Minibinder design against a MarR family transcriptional regulator

The target was a MarR family DNA-binding transcriptional regulator from Gammaproteobacteria, possibly one domain of it.

Target sequence: MNNIEPIYDILERITTLYRNEVRLIGIEHGLHPVHLEVIYFLSRCNKYSDTPAAVTEFLGITKGTTSQSISLLETKGYIYKKKDPIDRRVSHLVLTPQGQAIAKKAIPPQSFKQGLESLGDESAQLKTQLEALLKNIQYSNESASFGLCKTCKFHTPMSDEHFYCALTKETLVKDFGELICREHTESK

Starting binder: MSRRNRRAVRAAMRQIEADFPGRYRYLARLARDSDDDPDFLYDLHYYVKRQLRFYIDNIDDDNKDEYMRDIDDLADYFIERLRREAR

Co-folded model of the target and the binder:
């Protein structure tokens, strides 16, 4: 049984539905969907991943769109820039309290949340299957994984409260493991 | 940059490609698509320096301190080589 076209059709329809919901929420705040996507990514990513280049790569948008979006979000008070403490040529993007608030309200959209909640325990299996598909597409496209820190090859458990990142040589609080990392590496 | 430093970078690139082929492909794509925009060039440098520090920390080499002092030059050469490979 060939499931390629049916699965593509379903994903396309799901994506269309939640993008329309995000667009409507954006109108209420004078924002386009891409601005909300930037805010949400910044709310979900770790401190290694909060740069303009990481935003560009994760969202698959142009550098120009990234720069314009960042400027607008800064002007509207949703983000600010902070220089890296070691390499001052690198800029980090930080959500303001206003940015954090809109991230919580807007994304993921309410219908998406409710749909997944209705699946109950089956949502864990859906997550696993979608991760497998995503991984295969990323290999084909030479794309970064942008996976959760806790599933990274370099994630080394230490205690109930902390873990060690073997790549950056830093001890991190357990909740950091729930964040998206641009340097995420699959085990081989 | 010294011949020793260039050899160290080439060895690091080979080891990263062997151990982390997905990450190596990603770095190569970033270098291929890179331009002179400071926000993106310096981010690539930062990313490459983290990979180089990881490699240097894990080799048995008497020159580790020299490589760390020269890390910006090593990153420049790493990116240069990635760009040549992408042609």
């Amino acid at each position: 049984m060939n499931n390629i076209e049916p699965i593509y059709d379903i994903l396309e329809r799901i994506t269309t539905l939640y993008r329309n919901e995000v667009r409507l929420i954006g109108i209420e705040h004078g924002l386009h969907p891409v601005h909300l996507e930037v805010i949400y990514f910044l709310s979900r990513c770790n401190k290694y991943s909060d740069t303009p280049a990481a935003v560009t790569e994760f969202l698959g948008i142009t550098k120009g769109t990234t720069s314009q979006s960042i400027s607008l979000l800064e002007t509207k008070g949703y983000i600010y820039k902070k220089k890296d403490p070691i390499d001052r040529r690198v800029s980090h993007l930080v959500l303001t309290p206003q940015g954090q608030a809109i991230a919580k309200k807007a994304i993921p959209p309410q219908s998406f949340k409710q749909g997944l909640e209705s699946l109950g325990d089956e949502s864990a299996q859906l997550k696993t299957q979608l991760e497998a598909l995503l991984k295969n597409i990323q290999y084909s496209n030479e794309s970064a994984s942008f996976g959760l820190c806790k599933t990274c090859k370099f994630h080394t458990p230490m205690s109930d409260e902390h873990f060690y990142c073997a790549l950056t040589k830093e001890t991190l609080v357990k909740d950091f493991g729930e964040l998206i990392c641009r340097e995420h590496t699959e085990s081989k | 940059m010294s011949r020793r430093n260039r050899r160290a970078v080439r060895a690091a690139m080979r080891q990263i490609e062997a151990d982390f082929p997905g990450r190596y492909r990603y770095l190569a794509r970033l270098a291929r698509d890179s331009d002179d925009d400071p926000d993106f060039l310096y981010d690539l440098h930062y990313y490459v320096k983290r990979q180089l520090r990881f490699y240097i920390d894990n080799i048995d080499d008497d020159n580790k301190d020299e490589y760390m002092r020269d890390i910006d030059d090593l990153a420049d050469y790493f990116i240069e080589r990635l760009r040549r490979e992408a042609r």

All structures and binding effects described here were computed, and none was tested experimentally.

We began with R23H and F54G, and predicted binding was much weaker. The binder's Arg23 had formed a salt bridge with the target's Glu183, while Phe54, in binder helix 3, had covered the target's Phe154, Ala166 and Leu167. Histidine is shorter and mostly neutral, and glycine has no side chain, so either could have contributed. The variant could not be placed reliably, and the starting design remained our template, the best design so far.

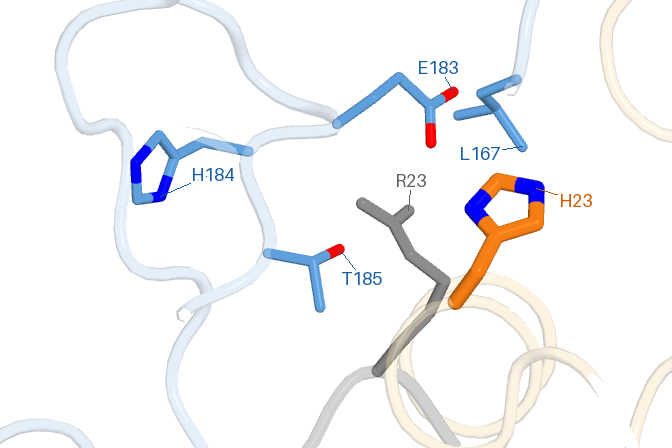
R23H near the target's Glu183, His184 and Thr185, with the old side chain gray, the new one orange and target residues blue. Only one of the repeated predictions is pictured each time, with dashes for its possible hydrogen bonds; the text goes by what most predictions agree on, which may be fewer bonds.

The next step, Y26L with F54Y, left predicted binding about the same. Leu26, in helix 2, lay against the target's Glu57 and Ala144 as tyrosine had, and Tyr54 kept phenylalanine's contacts. Both sites seemed to tolerate substitutes that preserved packing. We kept the template.

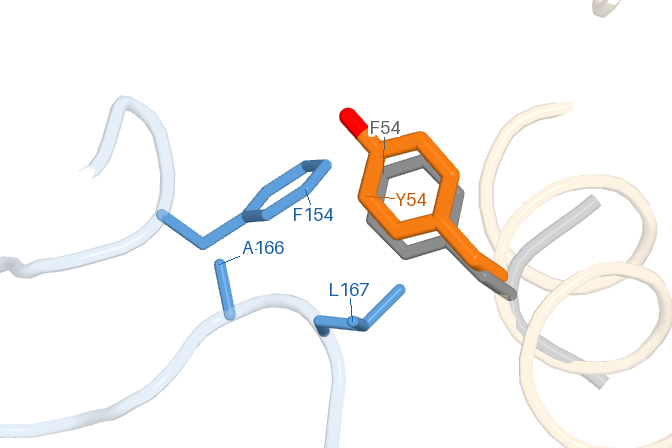
F54Y beside the target's Phe154, Ala166 and Leu167.

Y42R and R50Q together had a strongly negative predicted effect, leaving no dependable binding mode. The binder's Tyr42 had rested on the target's Arg89, which another arginine might repel. Its Arg50 had packed against the target's Tyr48, Leu167 and Thr168 and made a salt bridge with Glu183, which neutral glutamine cannot do. Both mutations were dropped.

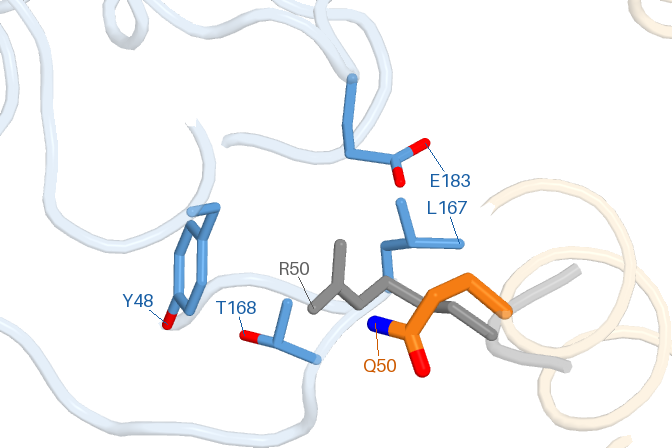
R50Q with the target's Tyr48, Leu167, Thr168 and Glu183.

F40V alone was predicted to impair binding severely, and was discarded. In helix 3, Phe40 had spread across the target's Pro52, Ala53, Thr56 and Lys63. No convincing complex emerged with valine, which was probably too small to cover this surface.

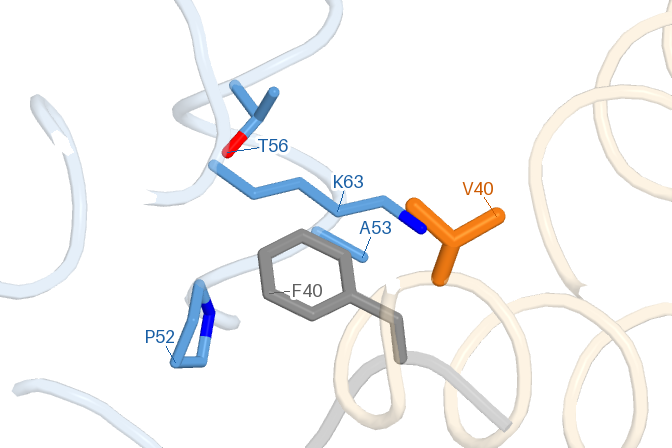
F40V laid onto the earlier pose, near the target's Pro52, Ala53, Thr56 and Lys63.

With D43Q and Y46K, predicted binding was weaker, and the template stood. The binder's Asp43 had hydrogen-bonded to the target's Thr51 and paired with Arg182, while Tyr46 had contacted Asp84 and Val90. In an altered pose, Gln43 lay against the target's Ala53 and Glu57, and Lys46 bonded to the backbone of Arg182, close to its positive charge. Trading a salt bridge for like charges may have been costly.

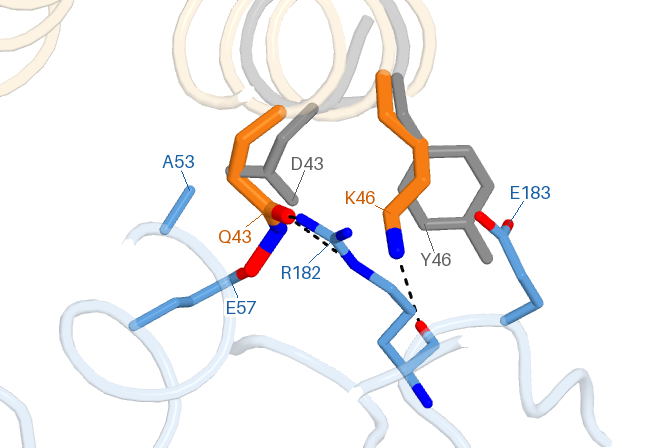
D43Q and Y46K near the target's Ala53, Glu57, Arg182 and Glu183, with the old binder laid onto the new pose.

D57N made little predicted difference and was not retained. In helix 3, Asn57 leaned on the target's Lys169 just as aspartate had, suggesting that the charge mattered little in this template.

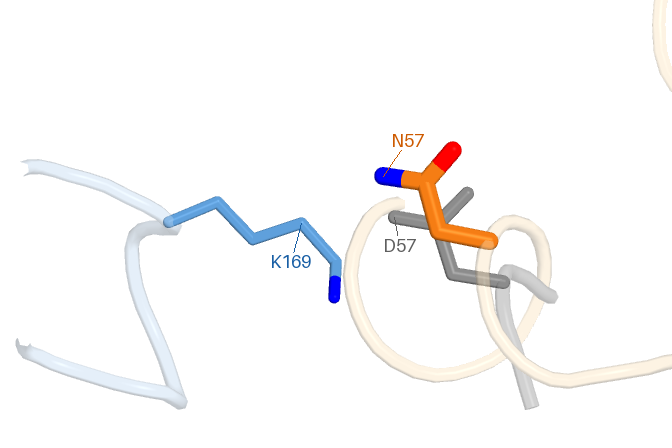
D57N beside the target's Lys169.

For D19W with R53S, the predicted effect was positive. Neither original residue had held a stable contact, and neither did Trp19 in helix 1, but Ser53 in helix 3 hydrogen-bonded to the target's Lys169. A small neutral side chain plausibly suited that lysine better than arginine, although it was not tested alone. Despite losing the salt bridge from the binder's Arg23 to the target's Glu183, this became the template.

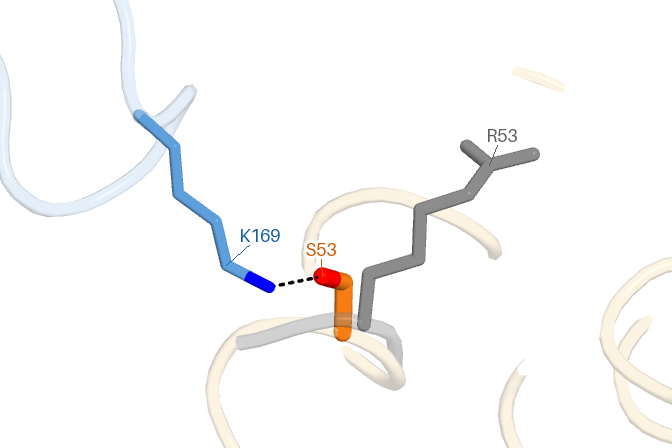
R53S beside the target's Lys169.

Predicted binding became much weaker with D37N and Y42K, so neither was kept. The binder's loop residue Asp37 had grazed the target's Lys63, and asparagine lost that contact. Lys42 still lay against the target's Arg89. As with Y42R, repulsion was a possible cause, but both came with a second mutation.

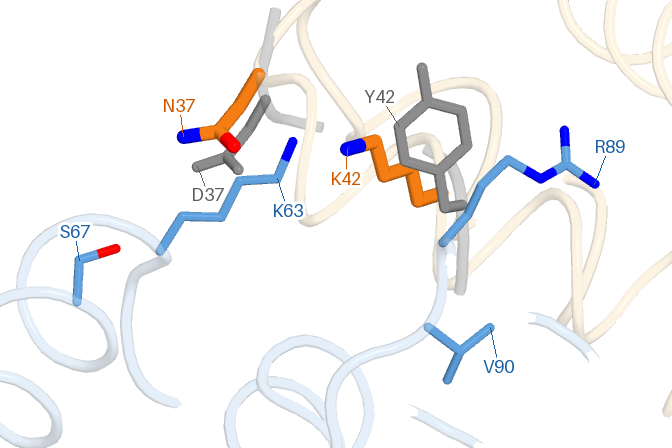
Y42K and D37N with the target's Lys63, Ser67, Arg89 and Val90.

The step combining F40Y and D43W was predicted to impair binding greatly. The binder's Tyr40 kept phenylalanine's contacts and added a hydrogen bond to the target's Thr56. Trp43 gave up aspartate's bonds to the target's Thr51 and Arg182, packing instead against a wider surface that included Ala54, Glu57 and Phe146, and the pose changed. Extra bulk may have been a poor substitute for specific polar bonds. The template stayed.

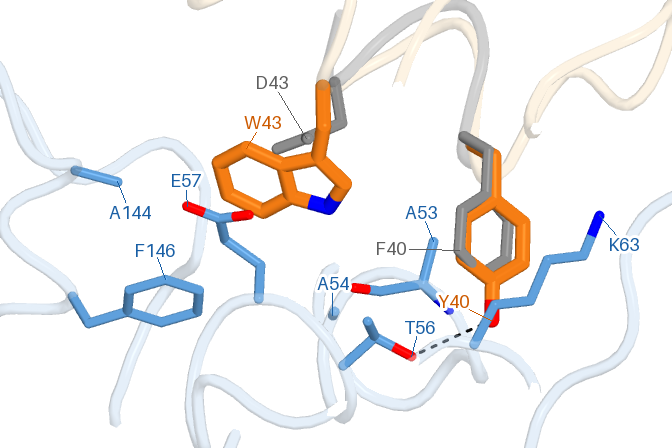
D43W and F40Y near the target's Ala53, Thr56, Glu57 and Phe146, with the old binder laid onto the new pose.

Q51R was roughly neutral for predicted binding and was set aside. In helix 3, glutamine had hydrogen-bonded to the target's Glu183. Arginine formed a salt bridge with it, bonded to its backbone and touched Leu167. The contacts did not explain why this brought no gain.

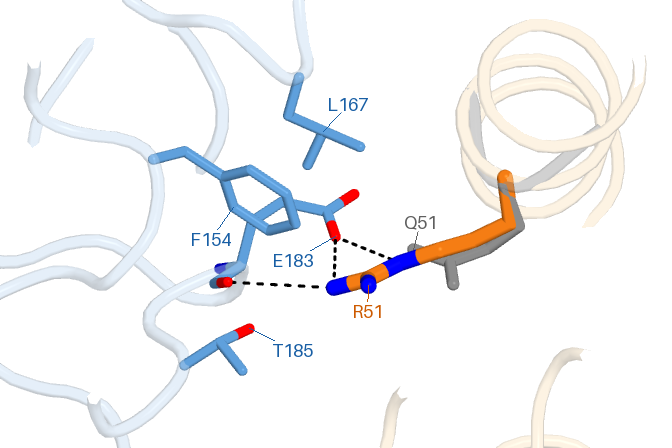
Q51R with the target's Phe154, Leu167, Glu183 and Thr185.

R29Q with D57E gave weaker predicted binding and was rejected. In helix 2, Gln29 lost arginine's salt bridge to the target's Glu57. The binder's own Glu57 still touched the target's Lys169, but without the salt bridge aspartate made in this template, and Ser53 also lost its bond to that lysine. Any of these losses could have mattered.

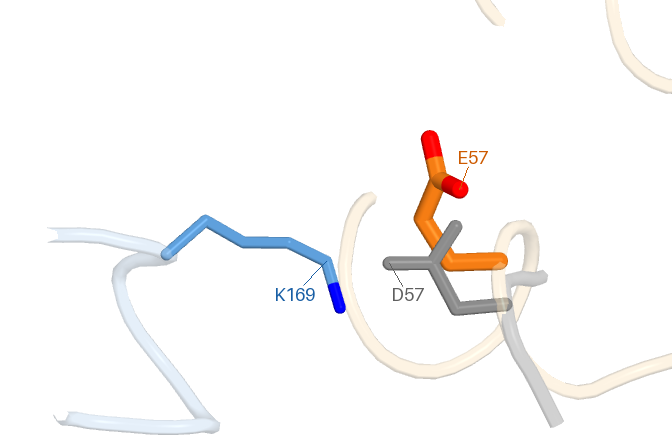
D57E beside the target's Lys169.

Y26M and F40W left predicted binding essentially unchanged, and the template with it. The binder's Met26 only brushed the target's Glu57, where tyrosine had packed. Trp40 kept the target's Pro52, Ala53 and Lys63 while exchanging Thr56 for Thr66, so a larger ring evidently could fit.

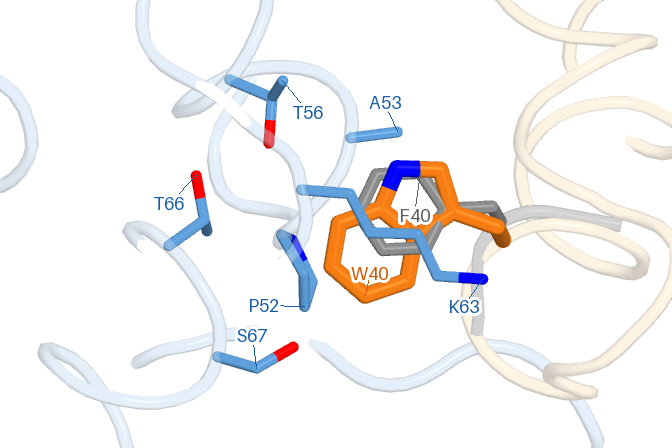
F40W with the target's Pro52, Ala53, Thr56, Lys63 and Thr66.

Y47F also had no clear predicted effect and was not adopted. In helix 3, tyrosine had touched the target's Arg182 and Glu183, whereas phenylalanine touched only Glu183. The hydroxyl appeared dispensable.

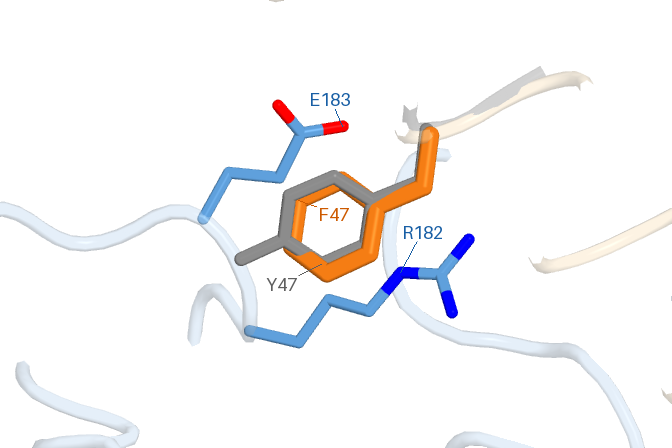
Y47F beside the target's Arg182 and Glu183.

Y46W was predicted to improve binding, and became part of the template. The binder's Tyr46 had hydrogen-bonded to the target's Asp84 and packed against Val90. Tryptophan gave up that bond but covered the target's Tyr48, Thr51, Val90 and His92. The broader ring probably filled this site better, and here the gain belonged to a single mutation.

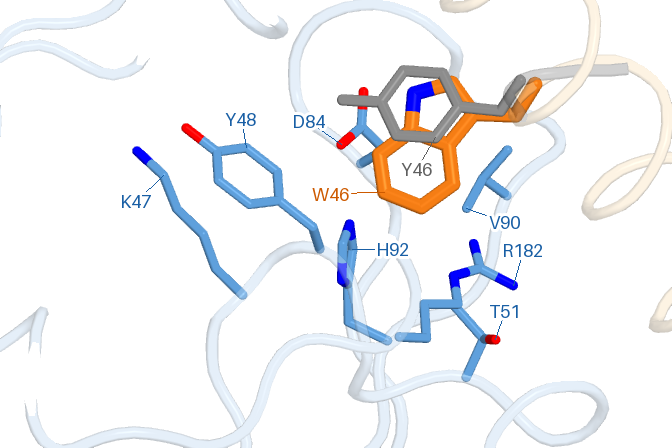
Y46W among the target's Tyr48, Thr51, Asp84, Val90 and His92.

With R14E and Y26M, predicted binding held about level, and we kept neither. Position 14 in helix 1 had no lasting target contact with either charge. The binder's Met26 touched the target's Ala144, whereas tyrosine had touched Glu57, again suggesting a permissive position.

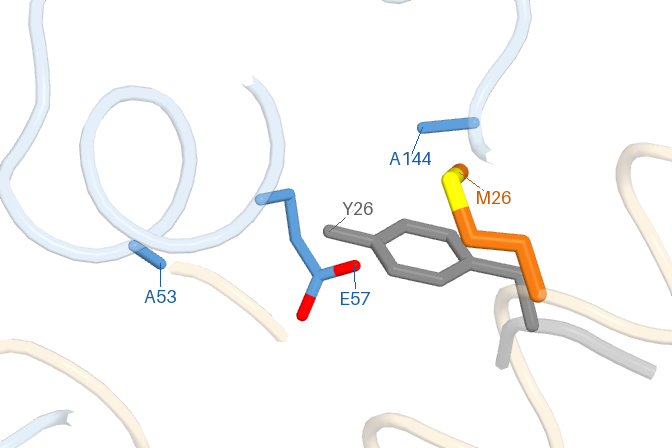
Y26M with the target's Ala53, Glu57 and Ala144.

F40W paired with Y47V gave stronger predicted binding. The binder's Trp40 again reached the target's Thr66 in place of Thr56, while Val47 made only glancing contact with Arg182 and Glu183. The binder's Arg23 regained its salt bridge to Glu183, and its Arg50 packed against the target's Thr168. Perhaps the smaller valine let neighbors settle, but neither mutation was tried alone. Both entered the template.

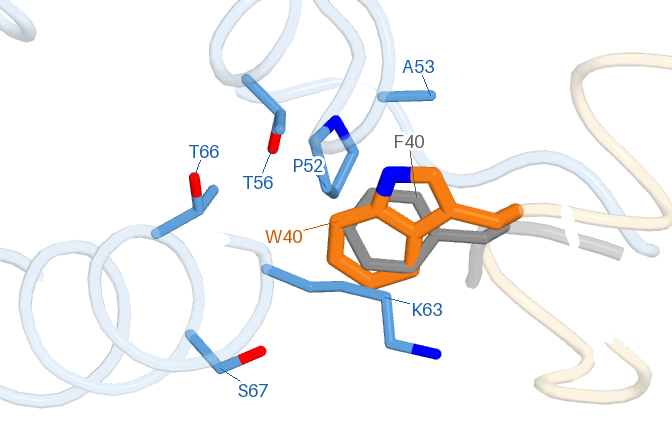
F40W near the target's Pro52, Ala53, Lys63 and Thr66.

The predicted effect of D43E was negative, so aspartate stayed. The binder's Glu43 preserved the bonds to the target's Thr51 and Arg182, and even added one to the backbone of Ala53. The contacts did not account for the decline, though the longer side chain may have fitted less comfortably.

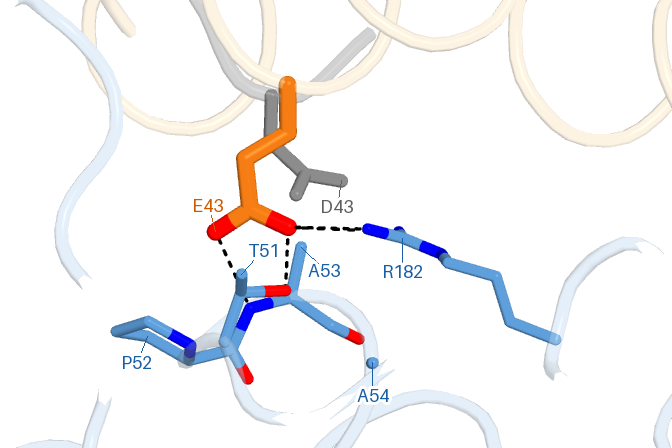
D43E with the target's Thr51, Ala53 and Arg182.

The best design overall carried D19W, F40W, Y46W, Y47V and R53S. Its predicted binding was much stronger than that of the starting design, with a confidently modeled interface.

Final binder: MSRRNRRAVRAAMRQIEAWFPGRYRYLARLARDSDDDPDWLYDLHWVVKRQLSFYIDNIDDDNKDEYMRDIDDLADYFIERLRREAR

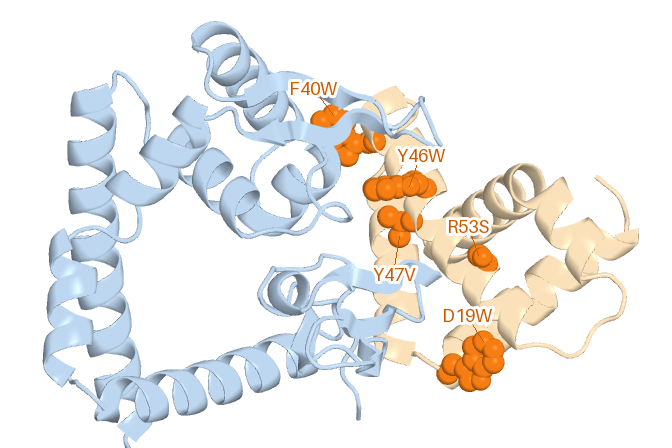
The final complex, with the target pale blue, the binder pale orange and side chains that differ from the start as orange spheres.

For this target, the predictions favored an interface built around binder helix 3. They favored a large aromatic at 40 over the target's Pro52, Ala53 and Lys63, tryptophan at 46 against its Tyr48, Val90 and His92, and an aromatic at 54 over its Phe154 and Leu167. At 43, facing the target's Thr51 and Arg182, aspartate was preferred, and even glutamate fell short.

Less certainly, because the mutations came in pairs, the predictions supported binder arginines at 23 and 50 for the target's Glu183, tyrosine at 42 against its Arg89, serine at 53 and aspartate at 57 near its Lys169, and valine at 47. Binder positions 14, 26 and 51 appeared tolerant. The predictions argued against shrinking position 40 or changing Asp43 and, more tentatively, against glycine at 54, losing Arg29, or placing positive charges at 42 and 46 near the target's arginines.